Target, a TetR-family regulatory protein from Bacillota: MNKSESKYFATAARMDEAFLALLDKKNFAYITVKEICEVAGVNRSTFYLHYETMADLLSESVSHMNEQFLAHMEKDTDAFVTKLRDCPLDELYLITPEYLTPYLGYIEQHKRLFCTATENAAVLEMDKSYERMLRHVFTPILDRYGVPE

Starting binder, a 93-residue minibinder: SKLAKKKGKLTKKDKKELKKERKNFRKQKKAKLQFIRAINILIKIIEEILKKIGDNEDYEEQRKEYEELLKELKELKEEIIENIAEKAKEVYG

Predicted complex (target, then binder):
Amino acid sequence: MNKSESKYFATAARMDEAFLALLDKKNFAYITVKEICEVAGVNRSTFYLHYETMADLLSESVSHMNEQFLAHMEKDTDAFVTKLRDCPLDELYLITPEYLTPYLGYIEQHKRLFCTATENAAVLEMDKSYERMLRHVFTPILDRYGVPE
Amino acid sequence: SKLAKKKGKLTKKDKKELKKERKNFRKQKKAKLQFIRAINILIKIIEEILKKIGDNEDYEEQRKEYEELLKELKELKEEIIENIAEKAKEVYG
């Protein structure tokens, strides 16, 4: 990756960080391009090099967060499978929550972002998939192992 | 959508709208594929748990629960794949 591409992605990361920080404080509907630029330390022309709209920024933020989490989890899966194979059967309840807690954090964090995107209609149609995954997959696992929601 | 299936010549406005629909589809597809990757990780883990439980009668209840979860995950994955195909047809014909 050359210097111009590195600068481009570093600038995108700063705008994403600014967006997430602002989203913690106020509703997406009230976050403006001006605010993003002020917090990120970039000018408006820089924003429009990366995004057409705030909805585009939201979509890219969701995609970036998903990719970071998945890359991390894919890397750790082989190690966890090894622990599963070596673990006594009556001790599964100890290691399964340890692995799933970060996964649950991922779902909860992205649920908020995806709900925000769905409410704005232009970004993602994934709220039903997240609801089904939580209801039919994670909730039964959490109930089995006594992990709070 | 209707524009992708429209017979005859598309207007300049129609082409612009169709381009927006296709851009949105590609963003949605990316998120859906990321979700499928998460489902695949869970499937792998549940399959390893089921292999470890095997036919152990002391764990029959847990085995049945994990088998149902595996079924639910595989069904959810198939539904997402079908949804992607349906949406692609709506915007590309």

The site is long and mostly helical. Binder helix 1 runs from the target's acidic E52 and D56, past hydrophobic L70, M73 and M133, to a loop around L89. Helix 2 lies against target R132 and V137. All structures and binding outcomes here are predictions from modelled complexes, not measurements.

Each candidate makes swaps in the template, the best binder so far, and replaces it only by doing better.

The first candidate is K23→R + K27→R, in helix 1, where the lysines form salt bridges with target E52 and D56, respectively. Here's what the pair does: it raises predicted affinity. Both arginines keep those bridges and add packing, and R27 also pairs with target E60. Their broad guanidinium groups probably suit this acidic patch. Both swaps enter the template.

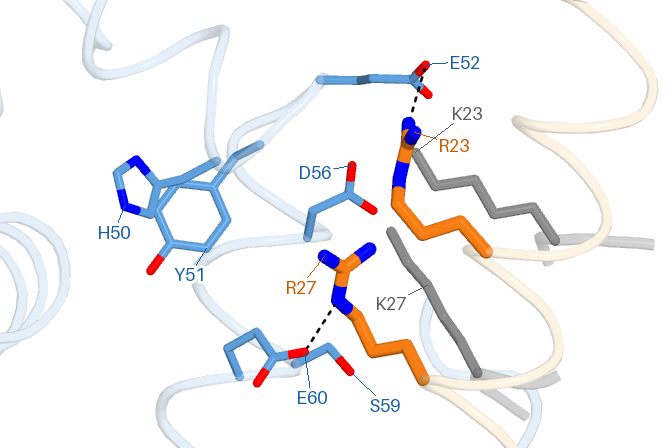
K23→R + K27→R near target E52, D56 and E60, with old side chains gray, new ones orange and target residues blue. Here and below, any dashes link polar atoms that lie close in one sampled model; the description keeps to bonds found in a majority of the models.

In R27→L + I41→R, the old arginine bridges to target D56 and E60, and the isoleucine rests on target M73 and E74. After these swaps, the binder likely binds far more loosely. No reliable pose emerges. Lost charge pairing or a charge forced into a packed position could be responsible.

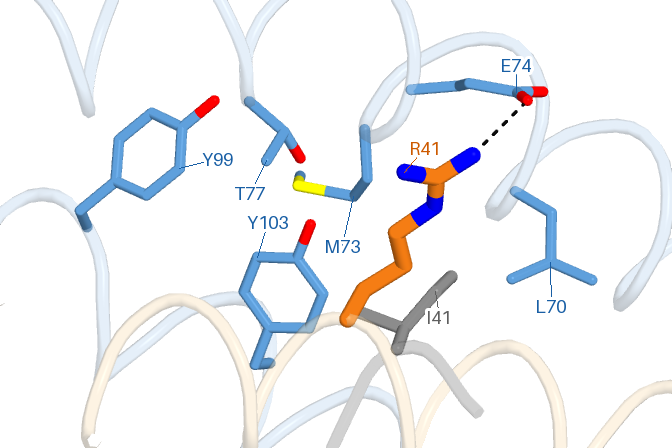
I41→R near target M73, E74 and T77.

K44→M + E48→Q changes helix 1 residues that flank target V81 and pair with target D78 and R85, respectively. This combination weakens predicted binding. M44 lies against target T77 and Q48 only grazes target L84, apparently a poor exchange for the salt bridges.

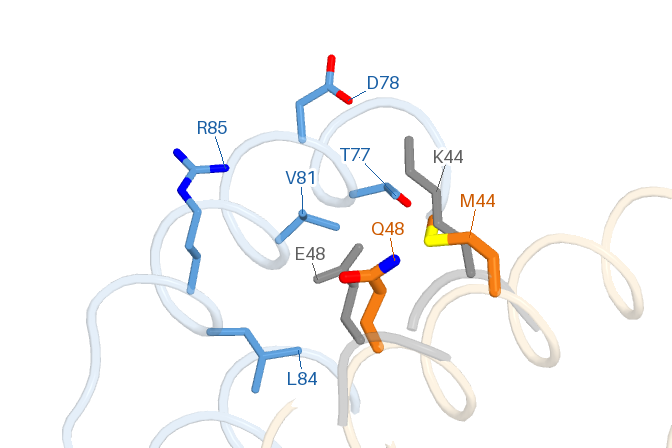
K44→M + E48→Q near target T77, D78 and R85.

A38→F enlarges a residue in helix 1 that just brushes target L70. With the template as the baseline, predicted affinity stays about level. The ring settles among target F69, L70, M73, M133 and F138, so the contacts do not explain the lack of gain. The template keeps alanine.

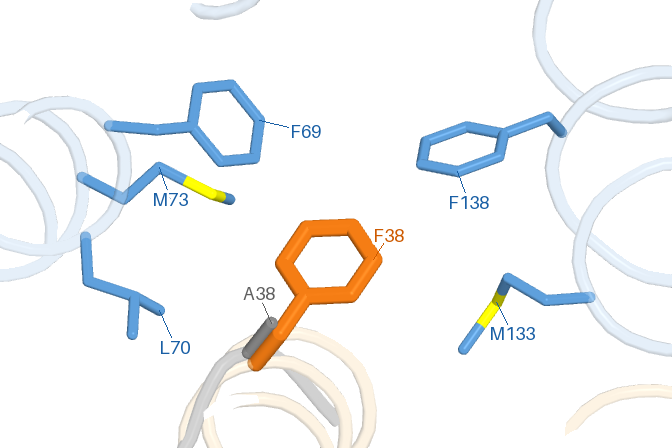
A38→F near target F69, M73, M133 and F138.

R37→V + Y59→F alters an arginine that touches target L70 and bridges to E67 and E74, plus a loop tyrosine against target L89. If these swaps go ahead, the template is expected to remain the better binder. Both new residues keep the leucine contacts, but the bridges vanish and the pose shifts. Charge loss is a plausible cause, though not isolated.

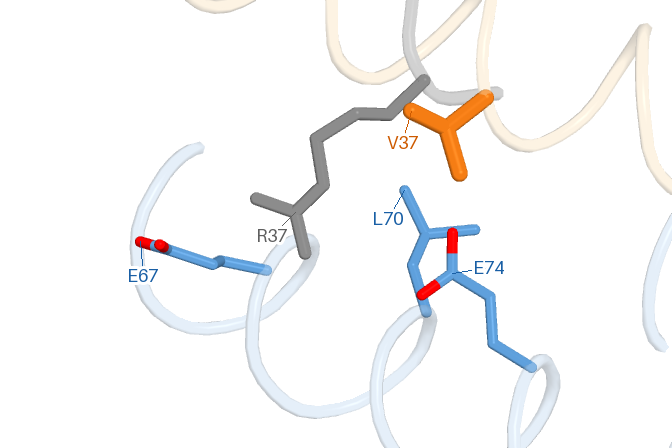
R37→V near target E67, L70 and E74.

K52→W replaces a lysine, late in helix 1, that hydrogen-bonds to the backbone of target L84, R85 and C87. Predicted affinity: a steep decline from the template. The binder cannot be placed with confidence. Tryptophan is probably too bulky here and unable to reproduce those bonds.

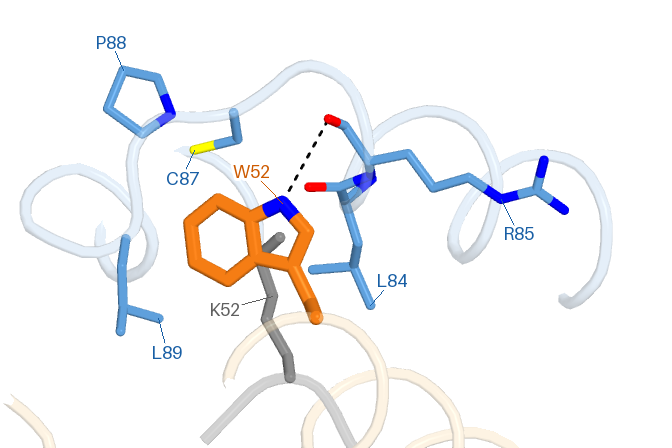
K52→W near target L84, R85, C87 and L89.

In A38→F + L76→M, the alanine grazes target L70, while the helix 2 leucine sits against target R132 and M133. Here's what the pair does: it raises computed affinity. F38 nestles among target F69, M73, M133 and F138, and M76 keeps leucine's partners. Since F38 alone makes little difference, flexible methionine may help accommodate the ring around target M133, but M76 is untested alone. Both swaps join the template.

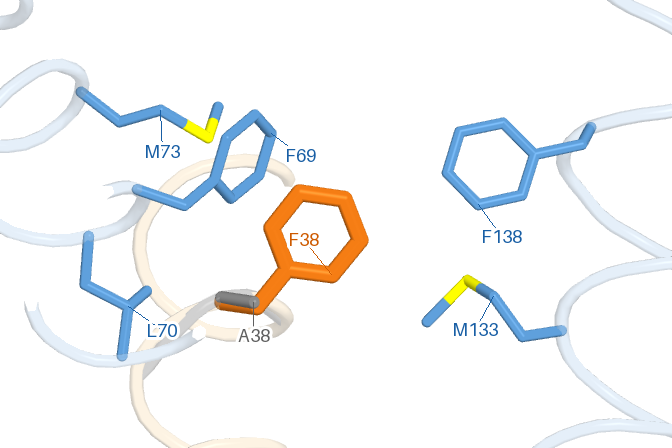
A38→F beside target F69, M73, M133 and F138.

F38→T takes the ring out of that hydrophobic pocket. After this swap, the binder likely binds much more loosely. T38 makes only glancing contact with target L70. Because small alanine is tolerated in the earlier template, threonine's polarity and helix-unfriendly branching may matter alongside the lost packing.

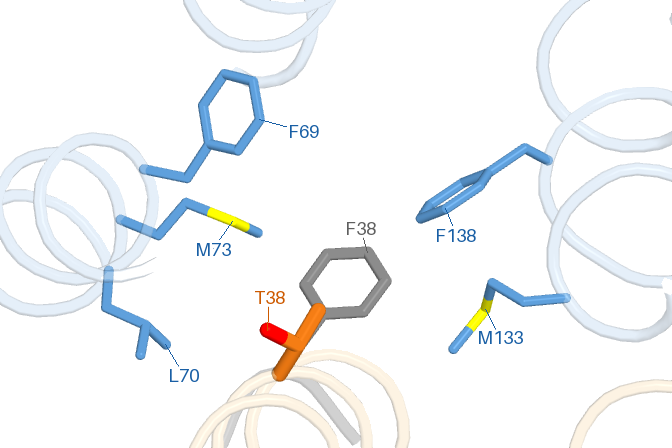
F38→T near target F69, L70, M73 and M133.

I39→S + E48→D shortens an isoleucine touching target M133 and a glutamate touching target V81 and R85. Together they greatly weaken predicted binding. S39 finds no lasting partner, and D48 keeps the bridge to target R85 but loses V81. Reduced hydrophobic packing is the likely cost, with each swap's share unknown.

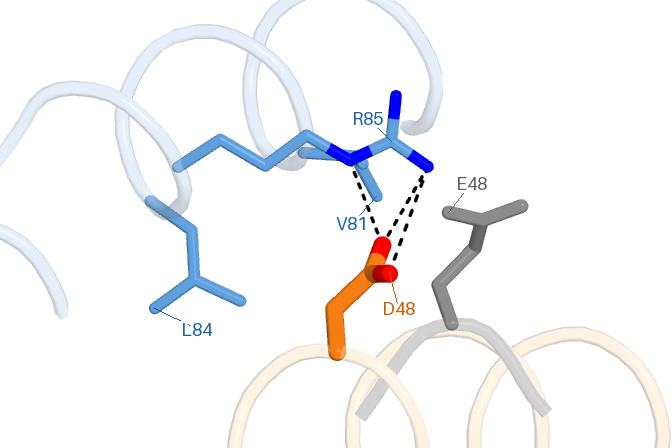
E48→D near target V81, L84 and R85.

In K52→R + I53→N, the lysine bonds to the backbone of target R85 and C87, and the isoleucine skims target L89 and L92. Against the template, this candidate lowers predicted affinity. R52 keeps those bonds and also reaches the backbone of target L84, while N53 meets target Y93. These contacts do not explain the decline.

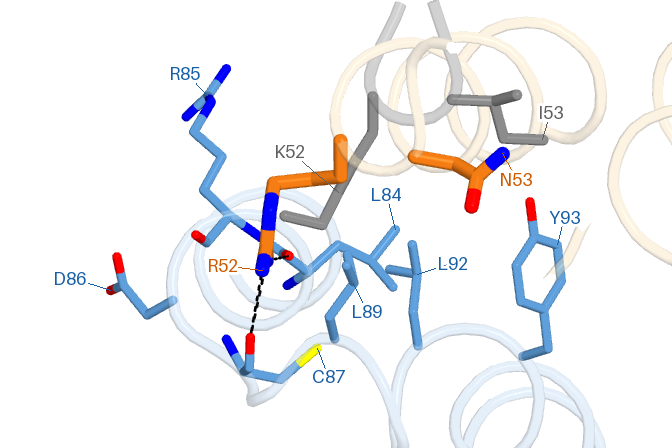
K52→R + I53→N near target R85, C87, L89 and Y93.

F38→D puts an acid where the ring contacts target F69, M73, M133 and F138. If it goes ahead, the template is predicted to be the better binder by far. There is no dependable pose, probably because burying a carboxylate among hydrophobic side chains is costly.

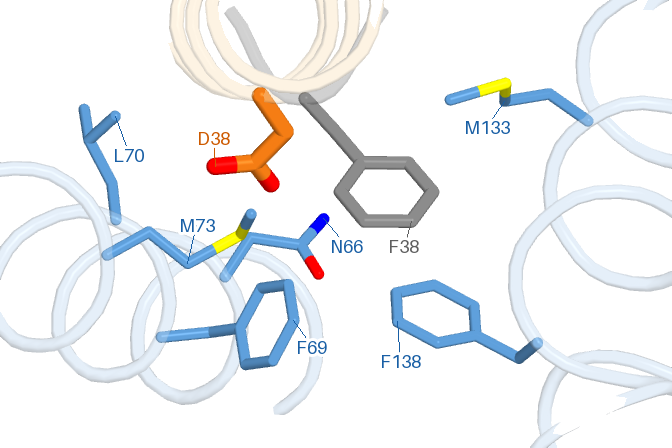
F38→D near target F69, M73, M133 and F138.

R37→E reverses the charge that pairs with target E67 and E74. Predicted affinity: a decline from the template. E37 still touches target L70, but loses the bridges and sits near the like charge of target E74. As with the valine candidate, this suggests a preference for positive charge here.

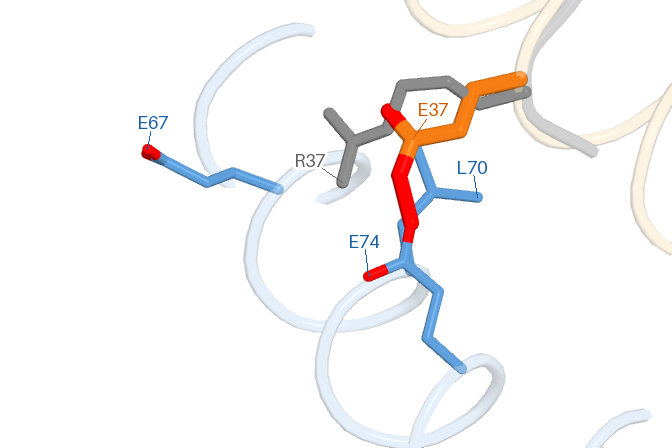
R37→E near target E67, L70 and E74.

K20→R + F35→G changes a helix 1 lysine against target E52 and a ring against target M126, S129, Y130 and M133. Here's what the pair does: it leaves predicted affinity about unchanged. R20 gains a bridge to target E52, while G35 scarcely reaches target Y130. Binder F38 and I39 pick up target L134 and Y130, respectively, perhaps compensating. Neither swap is kept.

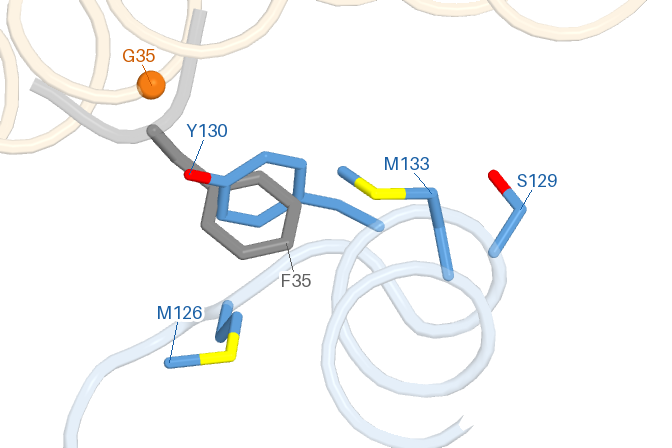
F35→G near target M126, S129, Y130 and M133.

A31→V enlarges a helix 1 alanine in faint contact with target S63 and M126. After this swap, the binder likely binds as before. Valine rests against target S63 alone, presumably burying too little extra surface to matter. The template stands.

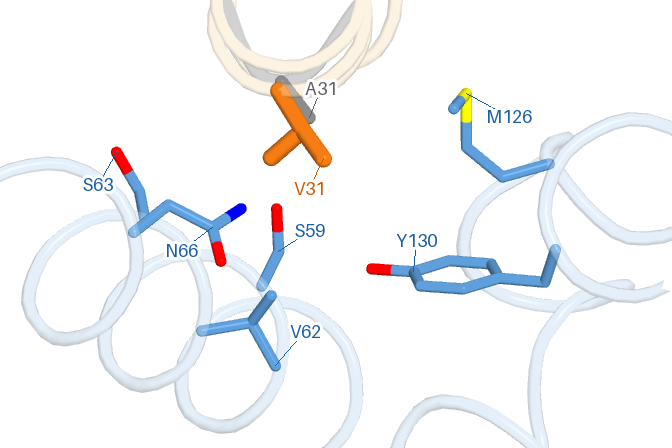
A31→V near target V62, S63 and M126.

F35→A trims away the ring lying on target M126, S129, Y130 and M133. This leaves predicted binding essentially as is, and the template is retained. A35 touches target Y130, and binder F38 and I39 again gain contacts. Neighbours seem able to cover for this ring, despite its extensive packing.

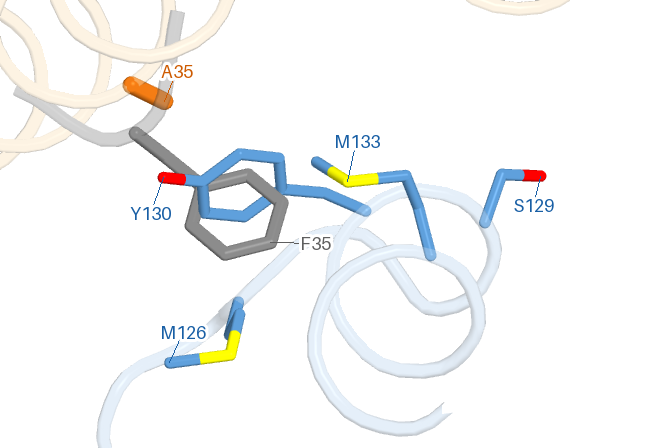
F35→A near target M126, S129, Y130 and M133.

A31→L returns to the alanine that brushes target S63 and M126. With the template as the baseline, the swap raises predicted affinity. Leucine reaches target S59, V62, S63, L124 and M126, apparently spanning a gap that alanine and valine are too short to fill. Nearby, binder Q28 and K32 gain polar contacts with target E125. L31 enters the template.

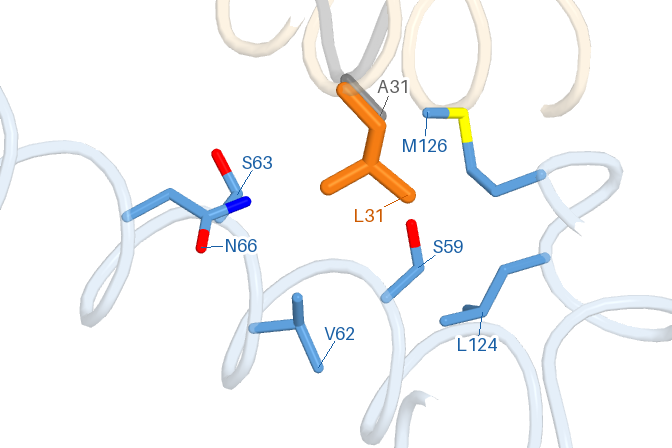
A31→L near target S59, V62, S63, L124 and M126.

K30→N replaces a helix 1 lysine paired with target E60. If it goes ahead, the template is expected to be roughly matched as a binder. N30 hydrogen-bonds to target S63, which may offset the lost salt bridge. The lysine stays.

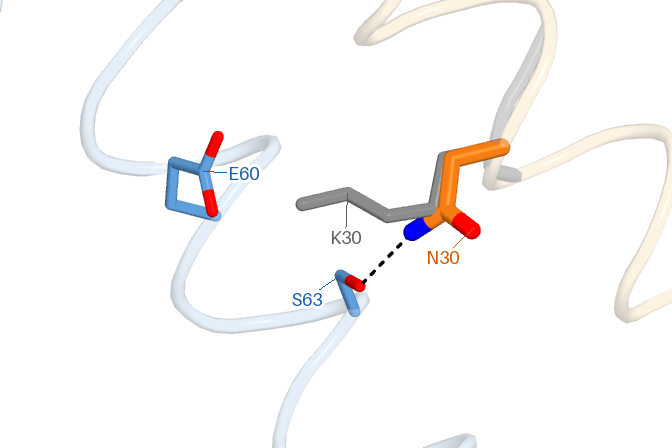
K30→N near target E60 and S63.

The best design carries K23→R + K27→R + A31→L + A38→F + L76→M. Its interface is modelled with confidence, and it is predicted to bind far better than the start.

Final binder: SKLAKKKGKLTKKDKKELKKERRNFRRQKKLKLQFIRFINILIKIIEEILKKIGDNEDYEEQRKEYEELLKELKEMKEEIIENIAEKAKEVYG

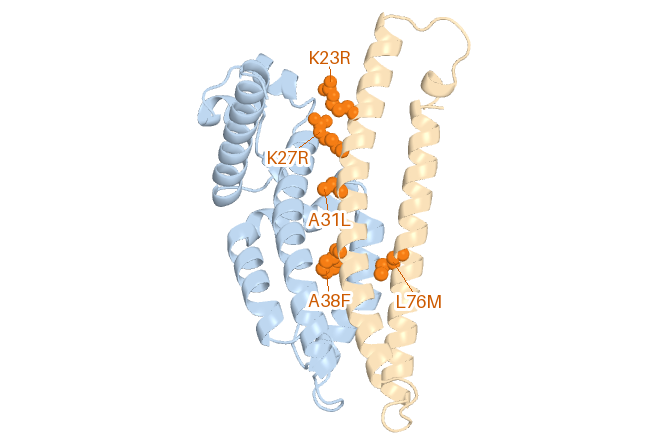
The final complex, with the target pale blue, the binder pale orange and side chains that differ from the start as orange spheres.

For this target, the predictions favor a long helix with a hydrophobic centre and matched charges around it. In the centre, binder position 31 does best with leucine's reach. Phenylalanine at 38, accompanied by methionine at 76, suits the pocket beside target M133, and isoleucines at 39 and 41 appear worth keeping.

Around the centre, they favor arginines at binder positions 23 and 27 facing target E52, D56 and E60, and arginine at 37 facing target E67 and E74. Binder K44 and E48 complement target D78 and R85, while binder K52 donates hydrogen bonds to the target backbone. The evidence for 23, 27, 39, 41, 44, 48 and 76 comes only from paired swaps. Positions 30 and 35 tolerate the smaller residues tried.

The predictions disfavor polar or acidic residues at 38, negative charge at 37, a bulky aromatic at 52, and combinations that give up the salt bridges at 27, 37, 44 or 48.